Side-chain requirements of a minibinder against a Plasmodiidae CS domain-containing protein

A binding site built largely from loops poses an awkward chemical problem, because its hydrophobic side chains lie among backbone groups that would otherwise hydrogen-bond with water. The site examined here, on a CS domain-containing protein from Plasmodiidae, was of this kind. A stretch of helix and the loops after it presented several phenylalanines, a tyrosine, a proline and a methionine, interspersed with small and polar residues.

The target sequence was: MGDIYTKRHKYVNNGVVIYEWEQSIDEINIFINMNSRVVSKKDLDIDIKSKRIRIGLKGMESFLEGELSGLIDEGCSYWFIEDNNLHILLTKVRKAETWSSVFKGHKCINAIDEDNTKKKILLERFQNEYPTFDFSSAAFNGQVPDARTFMGGVKY

The starting binder, 63 residues long, was: SVMLLVDLGDIMRIGFLKSAEGKKYNAEEQLEVFSEIFRNYLLRFFSKEEVDEVIRIFKERNQ

Predicted complex (target, then binder):
Amino acid sequence: MGDIYTKRHKYVNNGVVIYEWEQSIDEINIFINMNSRVVSKKDLDIDIKSKRIRIGLKGMESFLEGELSGLIDEGCSYWFIEDNNLHILLTKVRKAETWSSVFKGHKCINAIDEDNTKKKILLERFQNEYPTFDFSSAAFNGQVPDARTFMGGVKY
Amino acid sequence: SVMLLVDLGDIMRIGFLKSAEGKKYNAEEQLEVFSEIFRNYLLRFFSKEEVDEVIRIFKERNQ
């Protein structure tokens, strides 16, 4: 997969990490640390829609809500708690699309991180197209074309 | 551009060389076998003339 391109991005507000996230050719993964209190599934009020999500505690106003940067398949998206961290998995409708942020209006990842993310996703596309090849140690030397539209584009 | 396609070939060749199929060949055979795979891939999108140029440059770079 080009292991050098694996990195969780951080969304920071007022010096505090609000969530971390990463993406693949087909998923957005969001990680929220709930260590300030013990939280169980029953305490959460999470609504996942194709264009927006809302995250909060039951009976309280949401602490994270907004329009997503891209479309997701809500039927294939879900969340769970592991080791007091909230994990939200969003399945992209447009495969190989590179998201610069999870939510519209949130600060975009920097240019270096965006470039590395595009490289990672393009390698994932090639690995899908040539499943018997091994791209785990591959690395690009320069900027790369968009993984979704390059060479006839993806059909999924 | 031609050079973007040649650079793509370098990356895809790395993937082939590390595969079980690629390991069946010696170095000289690996370049020829992969070049045919890459040619067939490019022909889905480009003319024979364009593909021939890309493959020529690709082979020169990887000898």
């Amino acid at each position: 997969m080009g292991d050098i391109y694996t990195k969780r991005h951080k969304y920071v507000n007022n010096g505090v990490v609000i969530y971390e996230w990463e993406q693949s050719i087909d998923e957005i993964n969001i990680f929220i640390n709930m260590n300030s209190r013990v939280v169980s599934k029953k305490d959460l009020d999470i609504d996942i829609k194709s264009k927006r999500i809302r995250i909060g505690l039951k009976g309280m106003e949401s602490f994270l809500e907004g329009e997503l940067s891209g479309l997701i398949d809500e039927g294939c998206s879900y969340w769970f708690i592991e080791d007091n961290n909230l994990h939200i998995l969003l399945t992209k409708v447009r495969k190989a699309e590179t998201w610069s942020s999870v939510f519209k209006g949130h600060k975009c990842i920097n240019a270096i991180d965006e470039d590395n993310t595009k490289k990672k996703i393009l390698l994932e596309r090639f690995q899908n197209e040539y499943p018997t090849f091994d791209f785990s140690s591959a690395a690009f030397n320069g900027q790369v074309p968009d993984a979704r539209t390059f060479m006839g584009g993806v059909k999924y | 551009s031609v050079m973007l396609l040649v650079d793509l070939g370098d990356i895809m060749r790395i993937g082939f060389l590390k595969s079980a199929e690629g390991k069946k060949y010696n170095a000289e055979e690996q370049l020829e076998v992969f070049s045919e795979i890459f040619r067939n891939y490019l022909l889905r999108f480009f003319s024979k003339e364009e593909v021939d140029e890309v493959i020529r440059i690709f082979k020169e770079r990887n000898q």

The first helix of the binder ran along the site, from Leu4 on target Pro145 and Phe150 to Lys18 beside target Asp134 and Ser137. Its third helix met target Tyr130, Phe133, Met151 and Gly152. Each mutant carried one change and was compared with its parent, the best design up to that point. All structures and binding effects described here were computed predictions, and none was measured experimentally.

1. With Phe34Tyr, the binder was expected to bind less tightly than the starting design. Phe34, in the third helix, had packed against target Phe133, whereas the mutant could not be placed on the target with confidence. Tyrosine keeps the ring and adds a hydroxyl, which may have lacked room or a hydrogen-bonding partner.

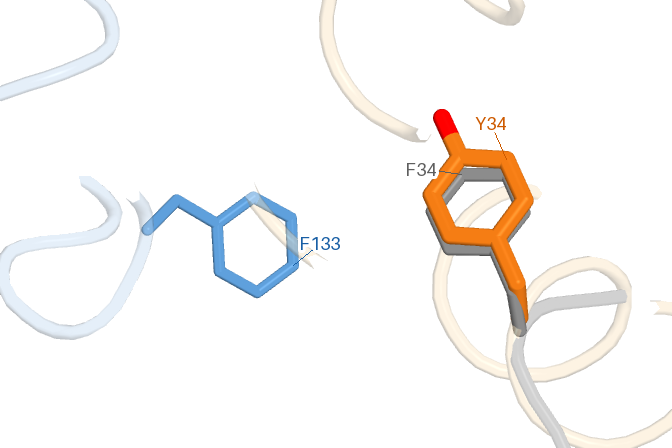
Phe34Tyr beside target Phe133, with the old side chain in gray, the new one in orange and the target residue in blue. Here and below, any dashes link polar atoms that lie close in one sampled model; some don't hold up in repeat predictions, and the text doesn't count them.

2. Ile11Tyr was predicted to make the design a looser binder than its parent. Ile11, in the first helix, had rested on target Phe135 and Phe140. No reliable arrangement emerged for the mutant, but a long, rigid phenol plausibly fitted these two rings less well than a compact aliphatic group.

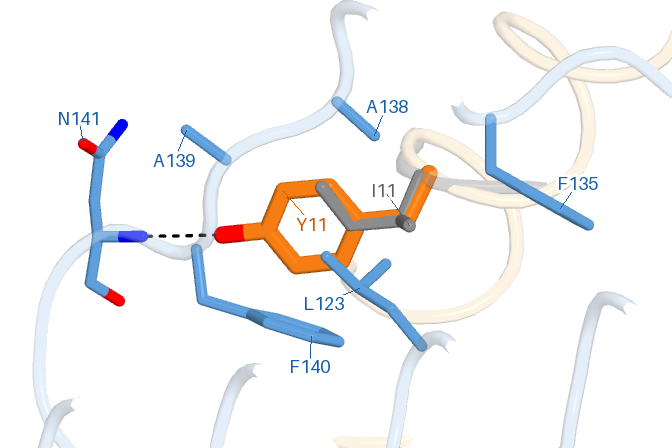
Ile11Tyr with nearby target residues, including Leu123, Phe135 and Phe140.

3. With Leu8Gly introduced, the computed affinity for the target fell. Leu8 had reached from the first helix to target Phe126, Phe150 and Met151, bridging the helical and loop portions of the site. The binding mode of the mutant was uncertain. Glycine removes the side chain and favors helices poorly, so both lost packing and a less stable helix could have contributed.

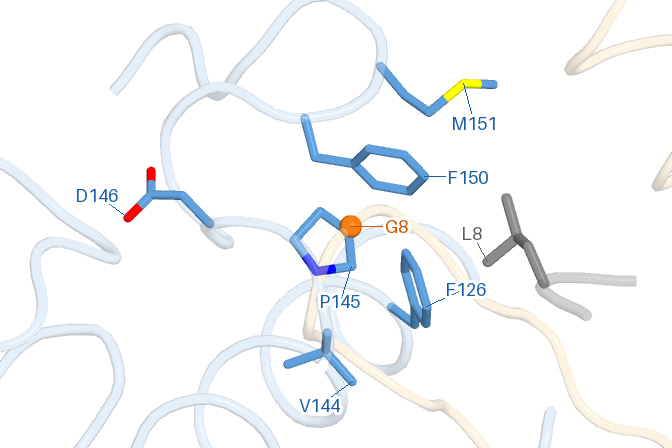
Leu8Gly laid onto the parent's pose, among target residues including Phe126, Pro145, Phe150 and Met151.

4. With Ile11Glu, weaker binding was expected. The packing of isoleucine on target Phe135 and Phe140 had no dependable counterpart in the mutant model. A carboxylate is costly to remove from water, and phenyl rings offer little compensation. Together with the tyrosine mutant, this suggested that position 11 preferred a nonpolar side chain of moderate size.

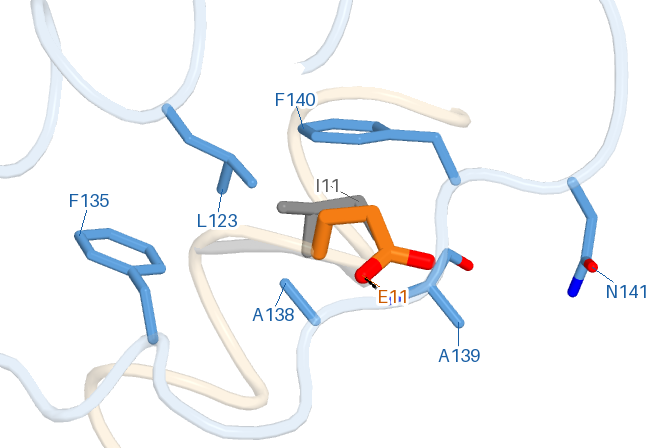
Ile11Glu near target Leu123, Phe135 and the segment from Ala138 to Asn141.

5. Phe16Tyr was predicted to leave the binder neither tighter nor looser, and the parent was retained. Both the old and the new ring, on the first helix, packed against target Phe133. The added hydroxyl thus appeared tolerable here, unlike at binder position 34, although both positions faced the same target residue.

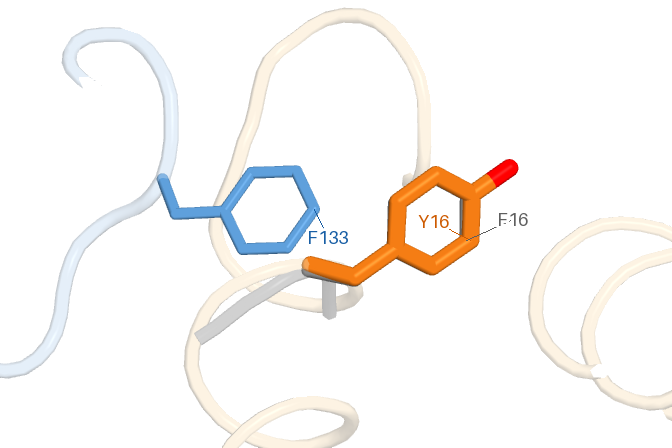
Phe16Tyr next to target Phe133.

6. With Leu42Lys introduced, the modelled affinity dropped. Leu42, in the third helix, had only grazed target Met151, and the mutant gave no trustworthy complex, so direct contacts explained little. Lysine may have brought a charge too near the methionine or disturbed packing within the binder.

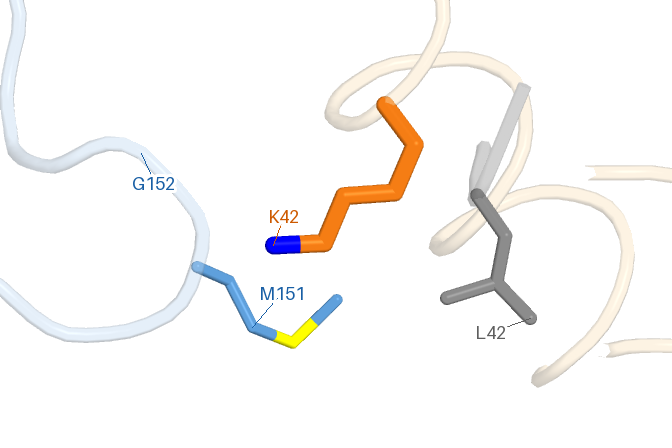
Leu42Lys with target Met151 and Gly152.

7. With Leu8Pro, the binder was expected to hold the target less tightly. Whether any of the leucine's contacts with target Phe126, Phe150 and Met151 survived could not be established. Proline lacks the amide hydrogen needed for helical hydrogen bonding and probably distorted the first helix, which carried much of the interface.

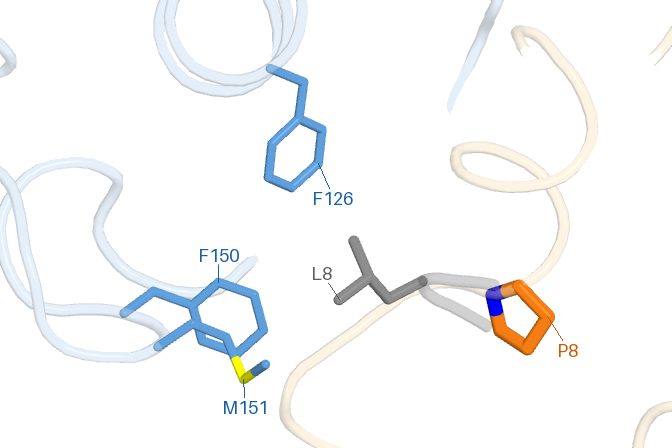
Leu8Pro superimposed on the parent's pose, with target Phe126, Phe150 and Met151.

8. Leu4His made the design a looser binder in the prediction. Leu4, early in the first helix, had lain against target Pro145 and Phe150, while the placement of the histidine mutant remained unresolved. Neither target side chain offers a conventional hydrogen bond, so the polar imidazole was presumably a poorer match than leucine.

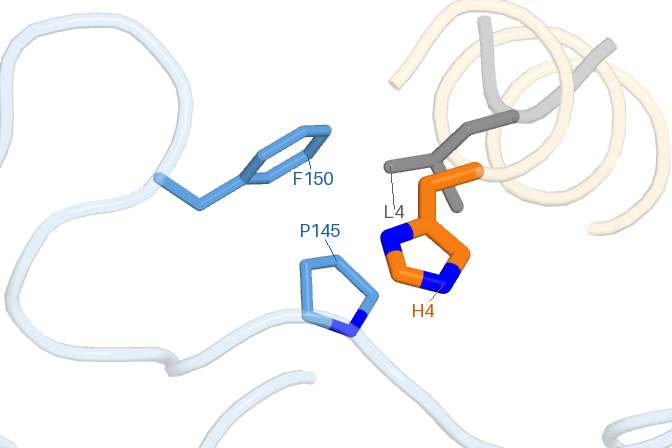
Leu4His beside target Pro145 and Phe150.

9. With Leu8Ile introduced, the predicted affinity rose. Isoleucine kept the contacts with target Phe126 and Phe150, gave up Met151 and added Phe140 and Pro145. Elsewhere, binder Ile11 gained target Phe126, and binder Ile14 gained target Ala138. Because leucine and isoleucine are isomers, the benefit probably came from shape, with branching nearer the backbone letting the first helix settle better among the target's rings. This mutant became the parent.

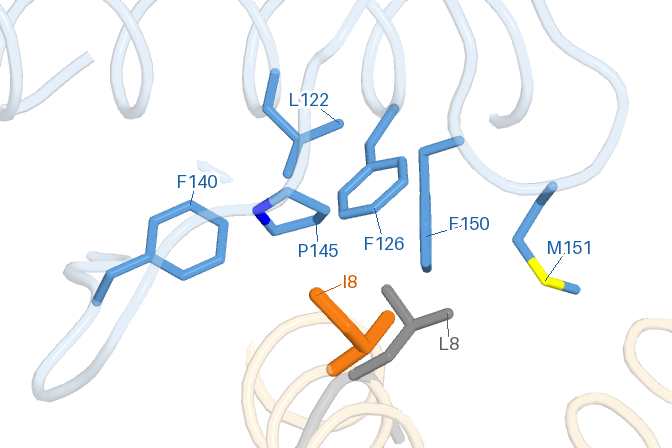
Leu8Ile among target Leu122, Phe126, Phe140, Pro145, Phe150 and Met151.

10. With Met12Lys, the binder was expected to bind far less tightly. In the new parent, Met12 of the first helix had packed against target Phe126 and Tyr130, but the mutant had no well-defined bound position. Lysine resembles methionine in being long and flexible, which pointed to its charged tip as the likely liability in this hydrophobic setting.

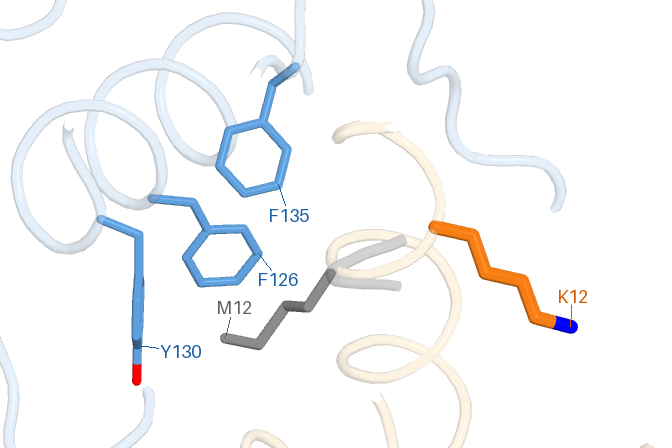
Met12Lys laid onto the parent's pose, with target Phe126, Tyr130 and Phe135.

11. Phe34Gln was predicted to make a much looser binder. Phe34 made only marginal contact with target Phe133 in this parent, and the mutant could not be modelled reliably on the target. So small a contact did not account for so large a loss. Since tyrosine had also been unfavorable, the plain phenyl ring may have helped to support the binder's own fold.

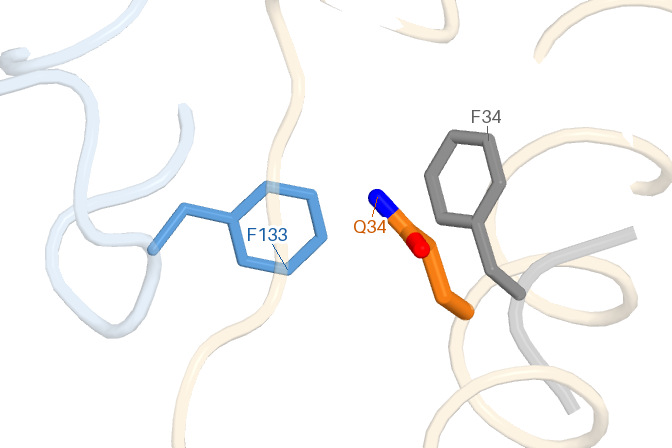
Phe34Gln near target Phe133.

12. With Met12Ile introduced, the computed affinity fell sharply. Methionine had spanned target Phe126 and Tyr130, and no secure contacts could be assigned to its replacement. Hydrophobicity alone was apparently insufficient at this position, where the shorter, branched isoleucine may have lacked the reach and flexibility to fit both rings.

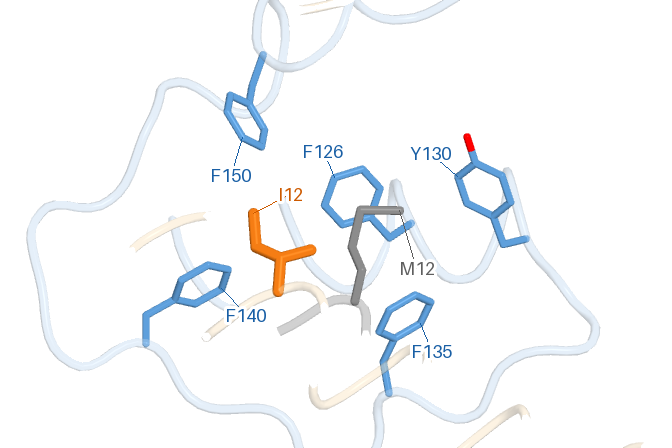
Met12Ile among target Phe126, Tyr130, Phe135, Phe140 and Phe150.

13. With Phe16Ile, much weaker binding was expected. Phe16 had met target Phe133 ring against ring, whereas the geometry of the mutant complex was uncertain. The earlier tolerance of tyrosine suggested that this position needed a broad aromatic surface, which isoleucine could not supply.

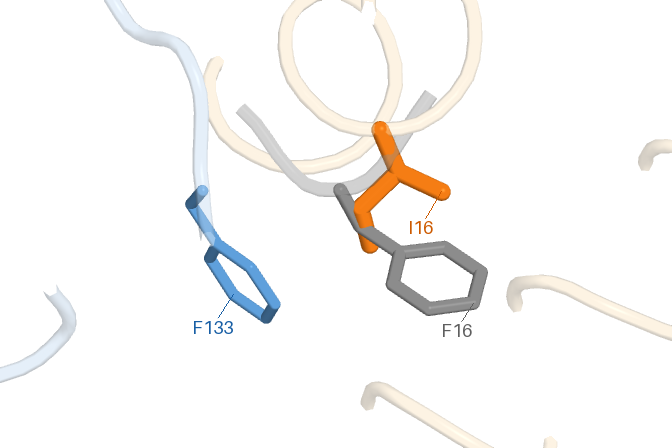
Phe16Ile beside target Phe133.

14. Ile14Gln was predicted to make the design a tighter binder than its parent. Glutamine, on the first helix, preserved the packing on target Ala138 and added a hydrogen bond to the backbone of target Ala139. It seemed suited to this loop of small residues, offering methylene groups for packing and an amide for the accessible main chain. The change was carried forward with Leu8Ile, in a model where binder Ile37 also gained contact with target Phe133.

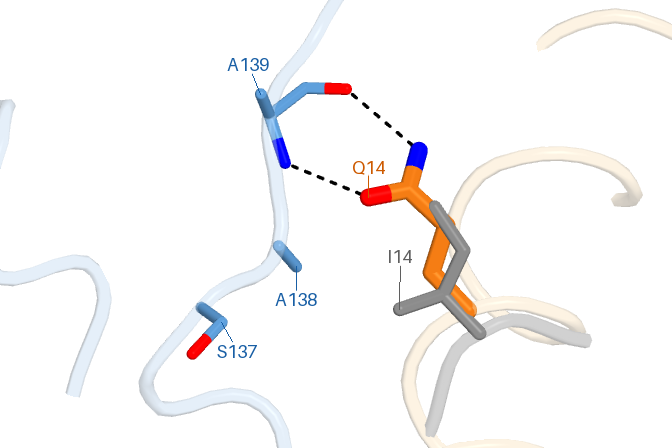
Ile14Gln alongside target Ser137, Ala138 and Ala139.

15. With Met12Gln introduced, the modelled affinity fell steeply. The parent's contacts with target Phe126 and Tyr130 gave way to a complex too uncertain to interpret. Glutamine is close to methionine in length but ends in a polar amide. Taken with lysine and isoleucine, it implied that position 12 required reach and nonpolar character together.

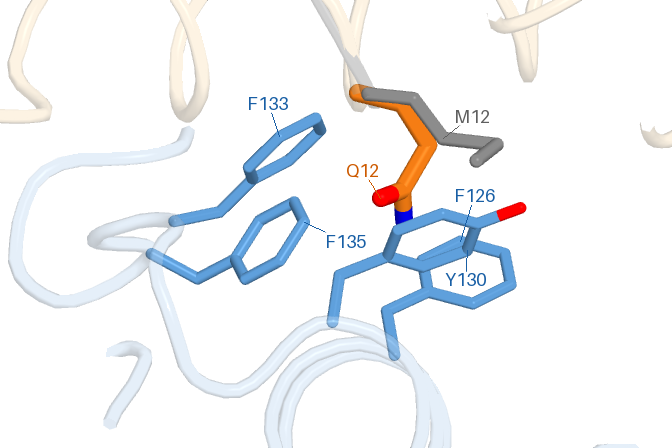
Met12Gln superimposed on the parent's pose, with target Phe126, Tyr130, Phe133 and Phe135.

16. With Phe45Val, the binder was expected to bind more tightly. Phe45, in the third helix, had covered target Met151 and Gly152, while valine touched only Met151. The contacts alone did not explain the gain, although the smaller side chain may have eased crowding against the target loop. Phe45Val joined Leu8Ile and Ile14Gln in the parent.

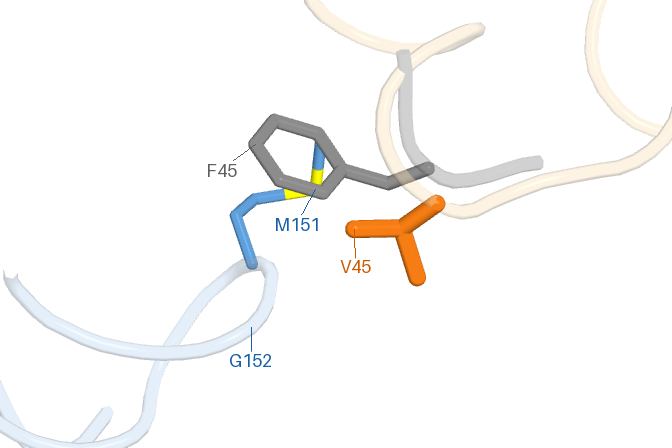
Phe45Val beside target Met151 and Gly152.

17. Arg44Leu made the binder neither tighter nor looser in the prediction and was not adopted. Arg44, in the third helix, had formed a hydrogen bond with target Tyr130, whereas leucine made no persistent contact with the target. The bond apparently contributed little on balance, as is common when water can satisfy both partners.

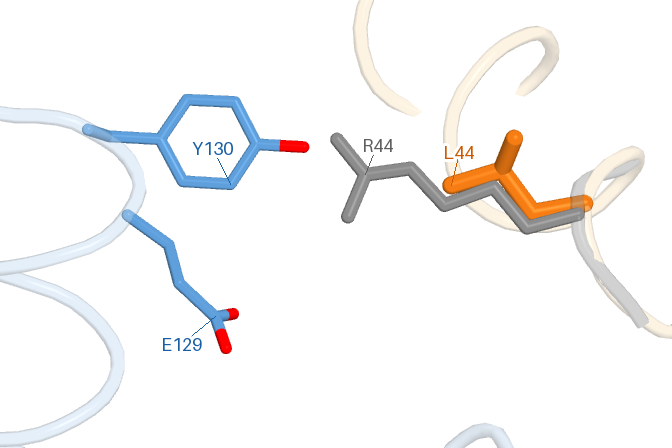
Arg44Leu with target Glu129 and Tyr130.

18. With Gly15Val introduced, the predicted affinity fell greatly. Gly15, in the first helix, had formed a backbone-to-backbone hydrogen bond with target Asp134, and no convincing placement was found for the mutant. Such a bond requires the two main chains to approach closely, which glycine permitted and the branched valine probably obstructed.

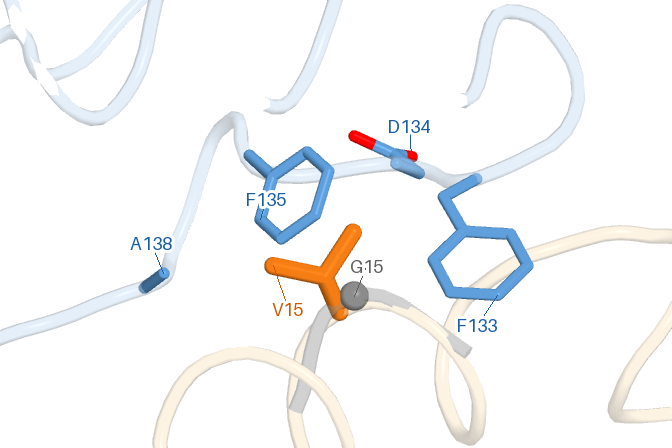
Gly15Val laid onto the parent's pose, with target Phe133, Asp134, Phe135 and Ala138.

19. With Ile8Val, the binder was expected to bind about as tightly as its parent, which was retained. Valine packed on target Phe126, Pro145 and Phe150, as isoleucine did in this parent. Binder Leu4 gained target Gln143, and binder Asp7 met target Gly142 and hydrogen-bonded to the backbone of target Gln143, without evident net benefit. The shared β-branched shape seemed to matter more than isoleucine's extra carbon.

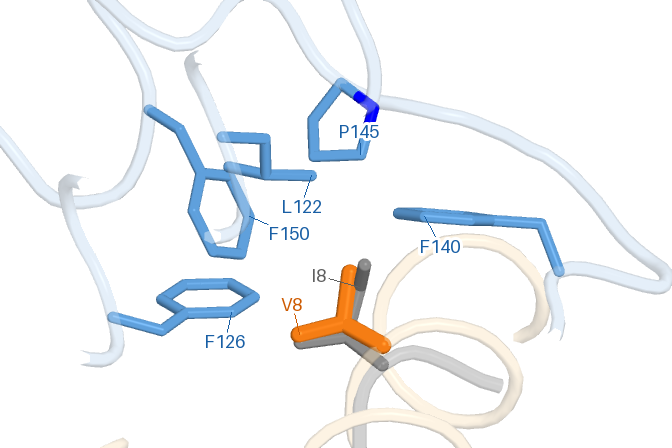
Ile8Val among target Leu122, Phe126, Phe140, Pro145 and Phe150.

The best design of the series was Leu8Ile/Ile14Gln/Phe45Val. It was predicted to bind far more tightly than the starting design, and its interface was modelled with confidence.

Its sequence was: SVMLLVDIGDIMRQGFLKSAEGKKYNAEEQLEVFSEIFRNYLLRVFSKEEVDEVIRIFKERNQ

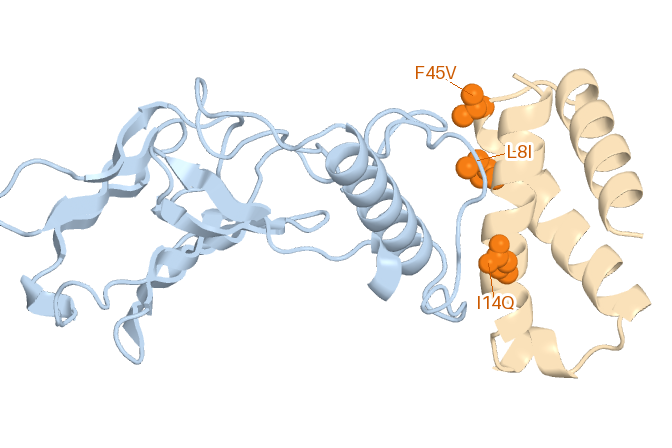
The whole final complex, with the target in pale blue, the binder in pale orange and the side chains changed by Leu8Ile/Ile14Gln/Phe45Val as orange spheres.

Overall, the predictions favored a first helix with closely fitted nonpolar side chains facing target Phe126, Tyr130, Phe140, Pro145 and Phe150. On the binder, this meant leucine at position 4, β-branched isoleucine or valine at 8, isoleucine at 11 and, especially, the long, flexible methionine at 12. Further along, they favored hydrogen bonding to the target loop, with Gln14 reaching the backbone of target Ala139 and Gly15 that of target Asp134. Binder Lys18 bonded to target Ser136 and Ser137, although its contribution was not tested.

Around target Phe133, the preferred binder residues were aromatic: phenylalanine or tyrosine at position 16 and phenylalanine at 34. Around target Met151, the predictions favored leucine at 42 and the compact valine at 45, beside the unvaried Tyr41 and Phe46, while the hydrogen bond from position 44 appeared dispensable. They disfavored the polar or charged replacements tried at positions 4, 11, 12, 34 and 42, as well as glycine or proline at 8. The largest predicted losses, and so the changes most to be avoided, came from replacing Met12, putting bulk at position 15, or removing the aromatic ring at 16 or 34.